User: The target is the DUF4325 domain-containing protein from Cellulophaga lytica.

Target sequence: MKNIDISLFLNNNNAISHSQGTTLYEEIKDLPIGTYKLSFINITRTTTSFLNASIGKLAVLNPSMINSFIFESNNPRIESKINSVLRNAKNYHSHDENIENALLAI

Starting minibinder: MSKSLELRVRVSHDEEGDLDKMIFLGPLAKLISYPFVEFISMKIEKMLKRRKKDSDATIEFKGKKIKVHIHMEPDGDDKIATITLYA

Folding the sequences together gives this model.
């Protein structure tokens, strides 16, 4: 099992921006088959923008890959945001039926 | 003649004022894709940080520009955002 410390990866205790999230996504999207831990232990603050761009995007684009990750946090507020983002990724999909198509069709 | 669709989202924020959760409401909620969730969450987080009630944005979709207006009002401890899409 490989451990990815988010604060060390970002060189920052705050995981806030969409661009930081994209950077994490690009790092993890092509990892080989295995078990990984994403650790938020040293993260003081995170946002749904960061989480949507990283773990949320992975969950949508590669659902089987996201199941290879264990998320670690000792902060209930961060844990809640992680769970919310992953739940939304399950609830919302990326295929053709969407509100943009519905708008253009009327 | 312009076309528009409207949806509503319940927005919760944490003790620091950051976006915590979005729940899309009403019959159009089933048409929400994850790229749209990502786009809207970015706009709402920015609106919360800047204490803005209104925001305009544009989405490019299939070569067309879709205009998006977000209006946000307090609703108890949460906020309600009304999102209008125009083509």
């Amino acid at each position: 099992m490989k451990n990815i410390d988010i604060s060390l990866f970002l060189n920052n205790n705050n995981a806030i921006s969409h661009s930081q999230g994209t950077t994490l996504y690009e790092e993890i999207k092509d990892l080989p088959i295995g078990t990984y831990k994403l650790s938020f232990i040293n993260i003081t603050r995170t946002t749904t923008s960061f989480l949507n761009a990283s773990i949320g995007k992975l969950a949508v684009l590669n659902p089987s890959m996201i199941n290879s990750f264990i998320f670690e946090s000792n902060n209930p507020r961060i844990e809640s945001k992680i769970n919310s983002v992953l739940r939304n990724a399950k609830n919302y999909h990326s295929h053709d039926e969407n509100i943009e198509n519905a708008l253009l069709a009327i | 003649m312009s076309k528009s669709l409207e949806l509503r989202v319940r927005v919760s924020h944490d003790e620091e004022g950051d976006l915590d959760k979005m729940i899309f409401l009403g019959p159009l909620a089933k048409l929400i894709s994850y790229p749209f969730v990502e786009f809207i969450s970015m706009k709402i987080e920015k609106m919360l940080k800047r204490r803005k009630k209104d925001s305009d944005a544009t989405i490019e979709f299939k070569g067309k520009k879709i205009k998006v207006h977000i209006h946000m009002e307090p609703d108890g401890d949460d906020k309600i955002a009304t999102i209008t899409l125009y083509a």

Every structure and binding outcome here is a prediction from a modelled interface, not a measurement.

What does p.Tyr34Ile do in the binder's second helix?

Expert: The modelled interface improves greatly, making this the running best. Tyrosine hydrogen-bonds to target Asn52 and touches Gly56, Val60, Asn88, Ala89 and Tyr92. Isoleucine keeps Val60 and Tyr92, adds Lys57 and Ser94, and forms a backbone hydrogen bond with target His93. Binder Leu19 gains a backbone bond to target Thr48, while binder Leu31 loses one to target Ile99. The smaller hydrophobic side chain may let the binder settle more snugly.

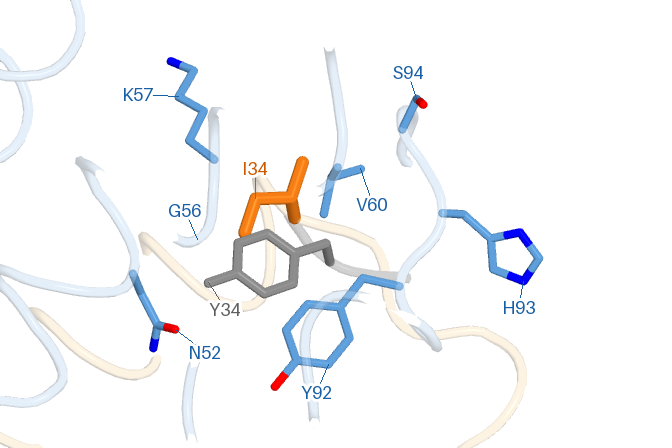
Replacement p.Tyr34Ile, with the old side chain gray, the new one orange, and target residues including Lys57, Val60 and His93 blue. The close-ups each come from a single predicted structure, whose polar contacts are dashed; only those that persist from model to model count as bonds in the text.

User: What about p.Ser41Pro in the same helix?

Expert: The predicted effect is strongly negative. Serine rests against target Ser49, whereas the variant cannot be placed reliably. Proline lacks a backbone amide hydrogen and probably disrupts the helix.

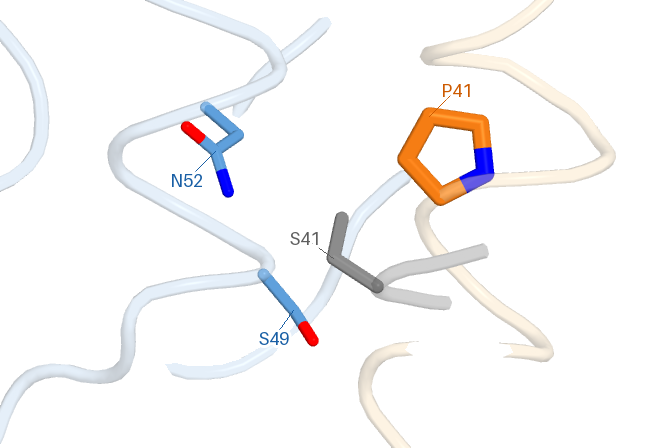
Replacement p.Ser41Pro with target Ser49 and Asn52.

User: The next round pairs p.Ser4Trp in the first strand with p.Glu45His in the second helix. What happens?

Expert: The pair comes out far behind in the prediction. Binder Ser4 grazes target Ile106, and binder Glu45 meets target Thr47 and Ser49. With the bulkier rings, the binding arrangement is uncertain, and neither can be blamed alone.

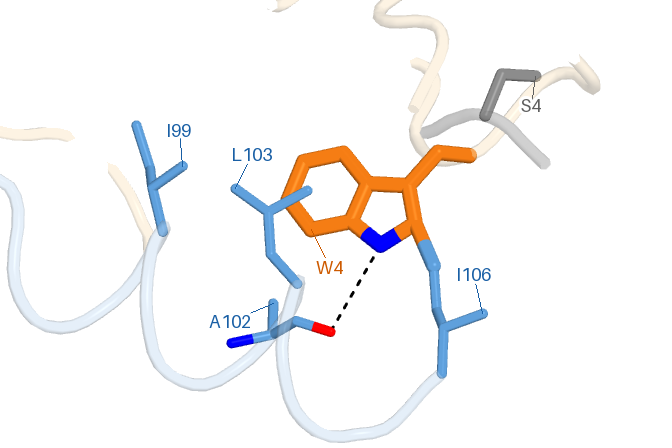
Replacement p.Ser4Trp with target Leu103 and Ile106.

User: And p.Asp20Glu in the second strand?

Expert: It is much less likely to bind, by the model. Aspartate lies against target Lys81 and bonds through its backbone to target Thr48. Glutamate keeps the charge but yields no dependable placement, suggesting that length matters here.

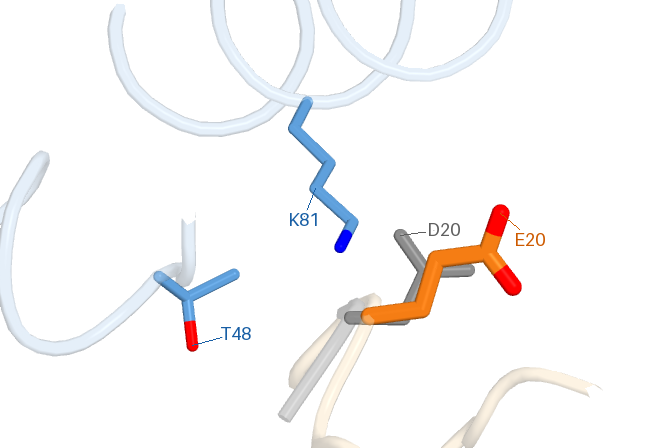
Replacement p.Asp20Glu with target Thr48 and Lys81.

User: How do p.Glu16Tyr in a loop and p.Leu31Lys in the first helix fare?

Expert: Together they are predicted to be helpful, and both join the running best. Position 16 still touches target Arg45, and position 31 target Asn98. Binder Phe61 trades target Ile99 and Leu103 for Glu97, and binder Ile34 loses target Tyr92. An aromatic ring can stack against arginine, but the contacts neither explain the gain nor single out one replacement.

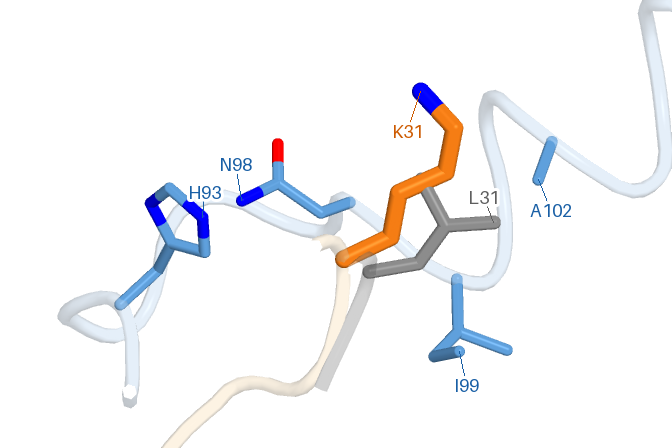
Replacement p.Leu31Lys with target Asn98 and Ile99.

User: What does p.Glu45Gln do?

Expert: It comes out ahead in the prediction and becomes the running best. Glutamine keeps the contacts with target Thr47 and Ser49, while binder Phe61 loses target Glu97. A neutral amide may be easier to bury beside these hydroxyl groups than a carboxylate of the same reach.

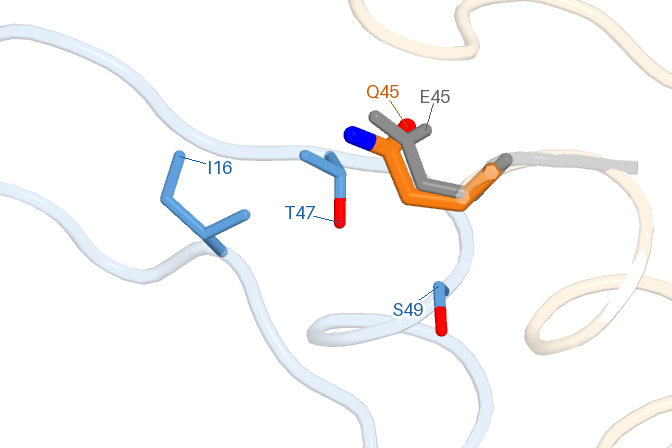
Replacement p.Glu45Gln with target Thr47 and Ser49.

User: What about p.Leu7Pro and p.Leu85Glu, in the first and fifth strands?

Expert: The modelled interface deteriorates sharply. Binder Leu7 has no stable partner, and proline reaches target Leu103. Binder Leu85 rests against that same leucine, but glutamate only skims it. Binder Lys3 also loses target Ile106, although binder Lys64 gains a salt bridge to target Glu100. Proline may distort the strand, or the new charge may suit this hydrophobic patch poorly.

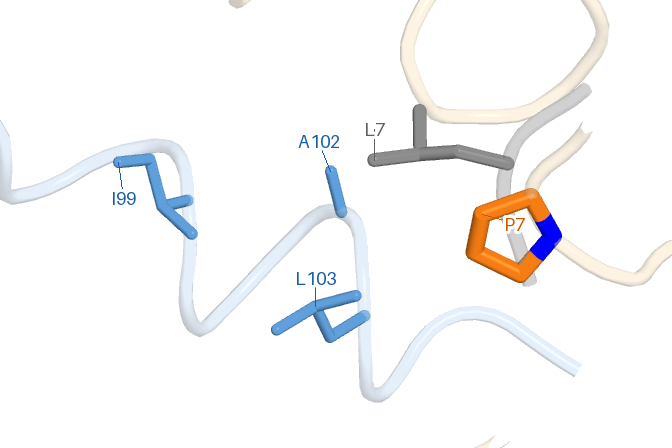
Replacement p.Leu7Pro with target Ile99, Ala102 and Leu103.

User: And the loop replacement p.Glu15Arg?

Expert: It is predicted to be harmless but no gain, so the running best stays. A salt bridge with target Arg77 gives way to neighboring positive charges. The contacts do not explain why this is tolerated.

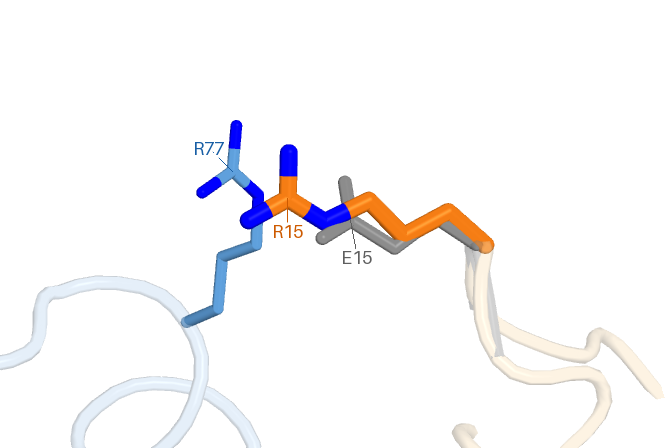
Replacement p.Glu15Arg with target Arg77.

User: What follows from p.Ser33Tyr, in the loop before the second helix?

Expert: The predicted effect is very negative. Serine fits against target His93 and His95 and hydrogen-bonds to Asp96, whereas tyrosine merely brushes target Ile99 and Glu100. Binder Leu5 loses target Leu103 and Ile106, despite new bonds from binder Lys64 to the target's end. The ring may be too large for serine's niche.

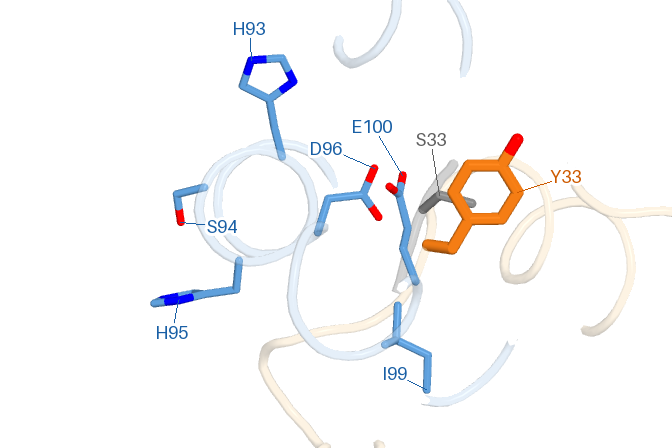
Replacement p.Ser33Tyr with target His93, His95 and Asp96.

User: How does p.Glu38Lys fare in the second helix?

Expert: By the model, binding becomes far less likely. Glutamate hydrogen-bonds to target His18, touches Ala53 and forms a salt bridge with Lys57. The variant has no trustworthy placement, plausibly because repulsion replaces that attraction.

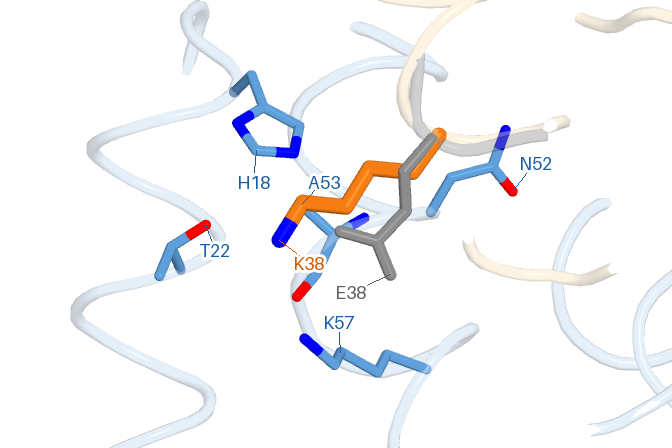
Replacement p.Glu38Lys laid onto the earlier design's pose, with target His18 and Lys57.

User: This round combines p.Leu5Ile in the first strand and p.Lys49Glu in the second helix. What changes?

Expert: The prediction is about level, and neither is kept. Isoleucine preserves leucine's hydrophobic contacts with target Ala102, Leu103 and Ile106. Glutamate removes a positive charge near target Arg45 but only grazes target Ile16, and binder Ile32 loses target Ile99. The effects could be small or could cancel.

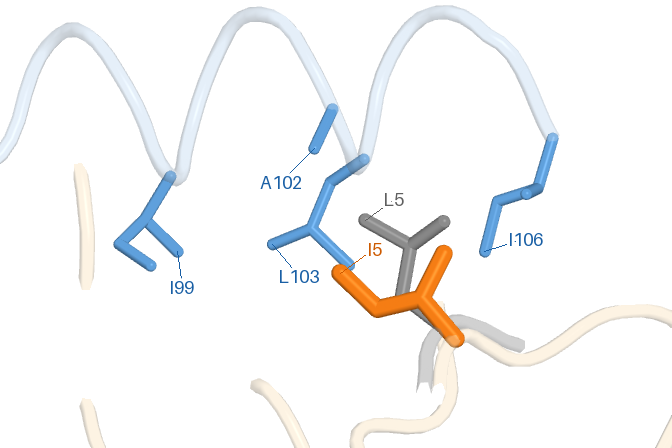
Replacement p.Leu5Ile with target Ala102, Leu103 and Ile106.

User: What about p.Asp18Trp in a loop with p.Leu28Phe in the first helix?

Expert: They are predicted to be very harmful. Binder Asp18 forms a salt bridge with target Arg45 and touches Thr47, while binder Leu28 has no lasting target contact. The variant's position is unresolved. Losing the bridge is a plausible cause, though added bulk at either site could contribute.

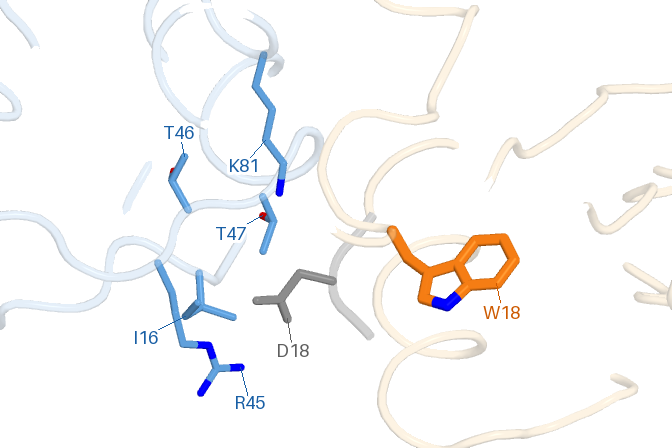
Replacement p.Asp18Trp laid onto the earlier design's pose, with target Arg45 and Thr47.

User: And p.Glu15Met?

Expert: It falls far behind in the prediction. Methionine loses the bridge to target Arg77 and finds no regular partner. The binder shifts, gaining contacts with target Leu104 while its Leu5 leaves target Ala102 and Ile106. Since arginine is tolerated, the lost bridge alone seems insufficient; this loop position may need a charged or polar side chain.

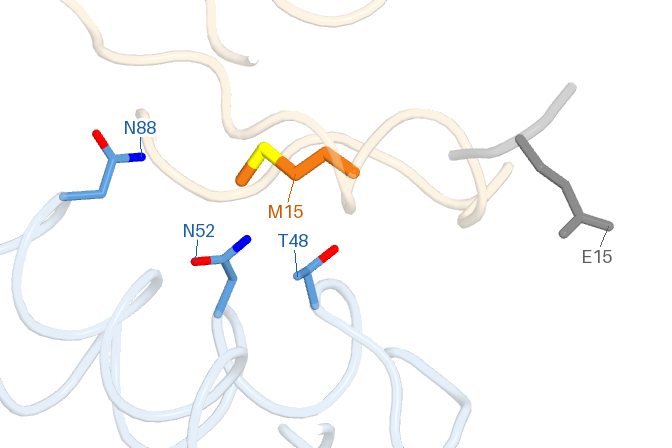
Replacement p.Glu15Met with the old binder laid onto the new pose, showing target Thr48, Asn52 and Asn88.

User: How does p.Met22Ser in the second strand do alongside p.Ser33His?

Expert: The modelled interface deteriorates greatly, leaving no reliable arrangement. In the running best, binder Met22 touches target Thr48 and bonds through its backbone to Asn88, and binder Ser33 bonds to target Asp96. Histidine may crowd that loop, as suspected for tyrosine, but methionine's loss could also matter.

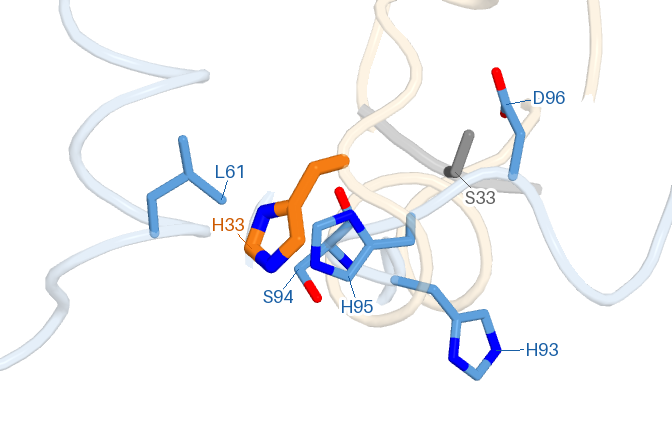
Replacement p.Ser33His laid onto the earlier design's pose, with target His93, His95 and Asp96.

User: What of p.Phe36His and p.Gln45Asn, both in the second helix?

Expert: The pair has a large negative predicted effect. Binder Phe36 only brushes target Asp96, and binder Gln45 meets target Thr47 and Ser49; the variant cannot be positioned with confidence. Asparagine may be too short, or histidine may unsettle the binder's fold.

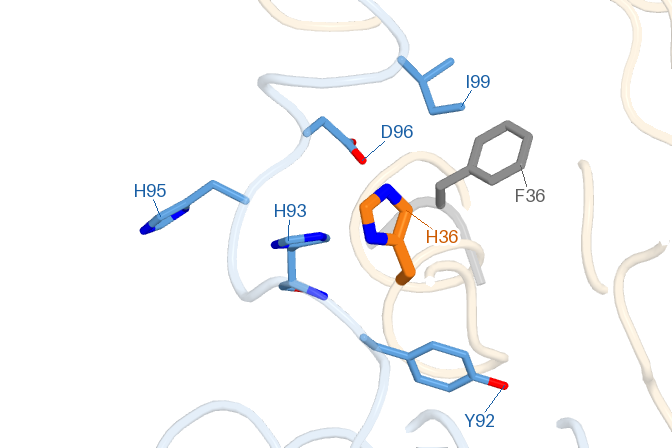
Replacement p.Phe36His laid onto the earlier design's pose, with target Tyr92 and Asp96.

User: And p.Leu7Val?

Expert: The predicted effect is neutral, so leucine stays. It has no consistent target contact, and valine only skims target Ile99. Binder Phe24 and Phe61 gain contacts with target Tyr92 and Leu104 respectively, while binder Ser33 sits less closely against target Asp96. A smaller hydrophobic residue appears acceptable here.

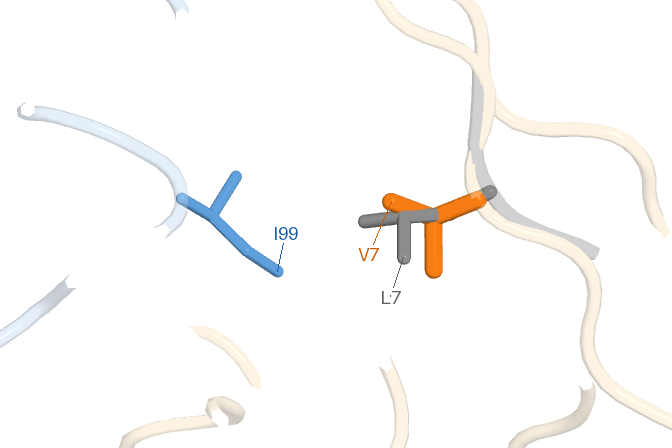
Replacement p.Leu7Val with target Ile99.

User: Which design is best overall?

Expert: The one carrying p.Glu16Tyr, p.Leu31Lys, p.Tyr34Ile and p.Glu45Gln comes out far ahead of the start in the prediction, with a confidently modelled interface.

Final sequence: MSKSLELRVRVSHDEYGDLDKMIFLGPLAKKISIPFVEFISMKIQKMLKRRKKDSDATIEFKGKKIKVHIHMEPDGDDKIATITLYA

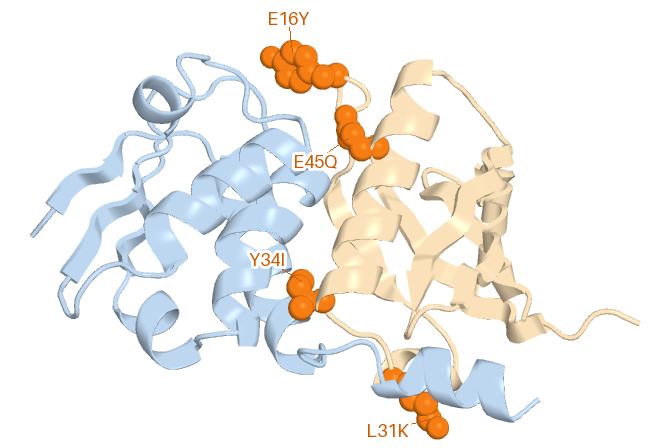
The final complex, with the target pale blue, the binder pale orange, and side chains that differ from the start as orange spheres.

User: What does this target want from a binder?

Expert: Along the binder's second helix, the predictions favor a compact hydrophobic residue at 34 against target Val60, glutamate at 38 for target His18 and Lys57, and serine at 41 and neutral glutamine at 45 beside target Ser49. Just before that helix, they favor a small hydrogen-bonding residue at 33 for target Asp96.

Elsewhere, the favored binder has aspartates at 18 and 20 facing target Arg45 and Lys81, and aliphatic residues at 5 and 85 against target Leu103. Binder Tyr16 and Lys31 are supported only as a pair, and position 15 accepts glutamate or arginine.

The predictions argue against proline at 41, a bulky ring at 33, a positive charge at 38, a longer acid at 20 and methionine at 15.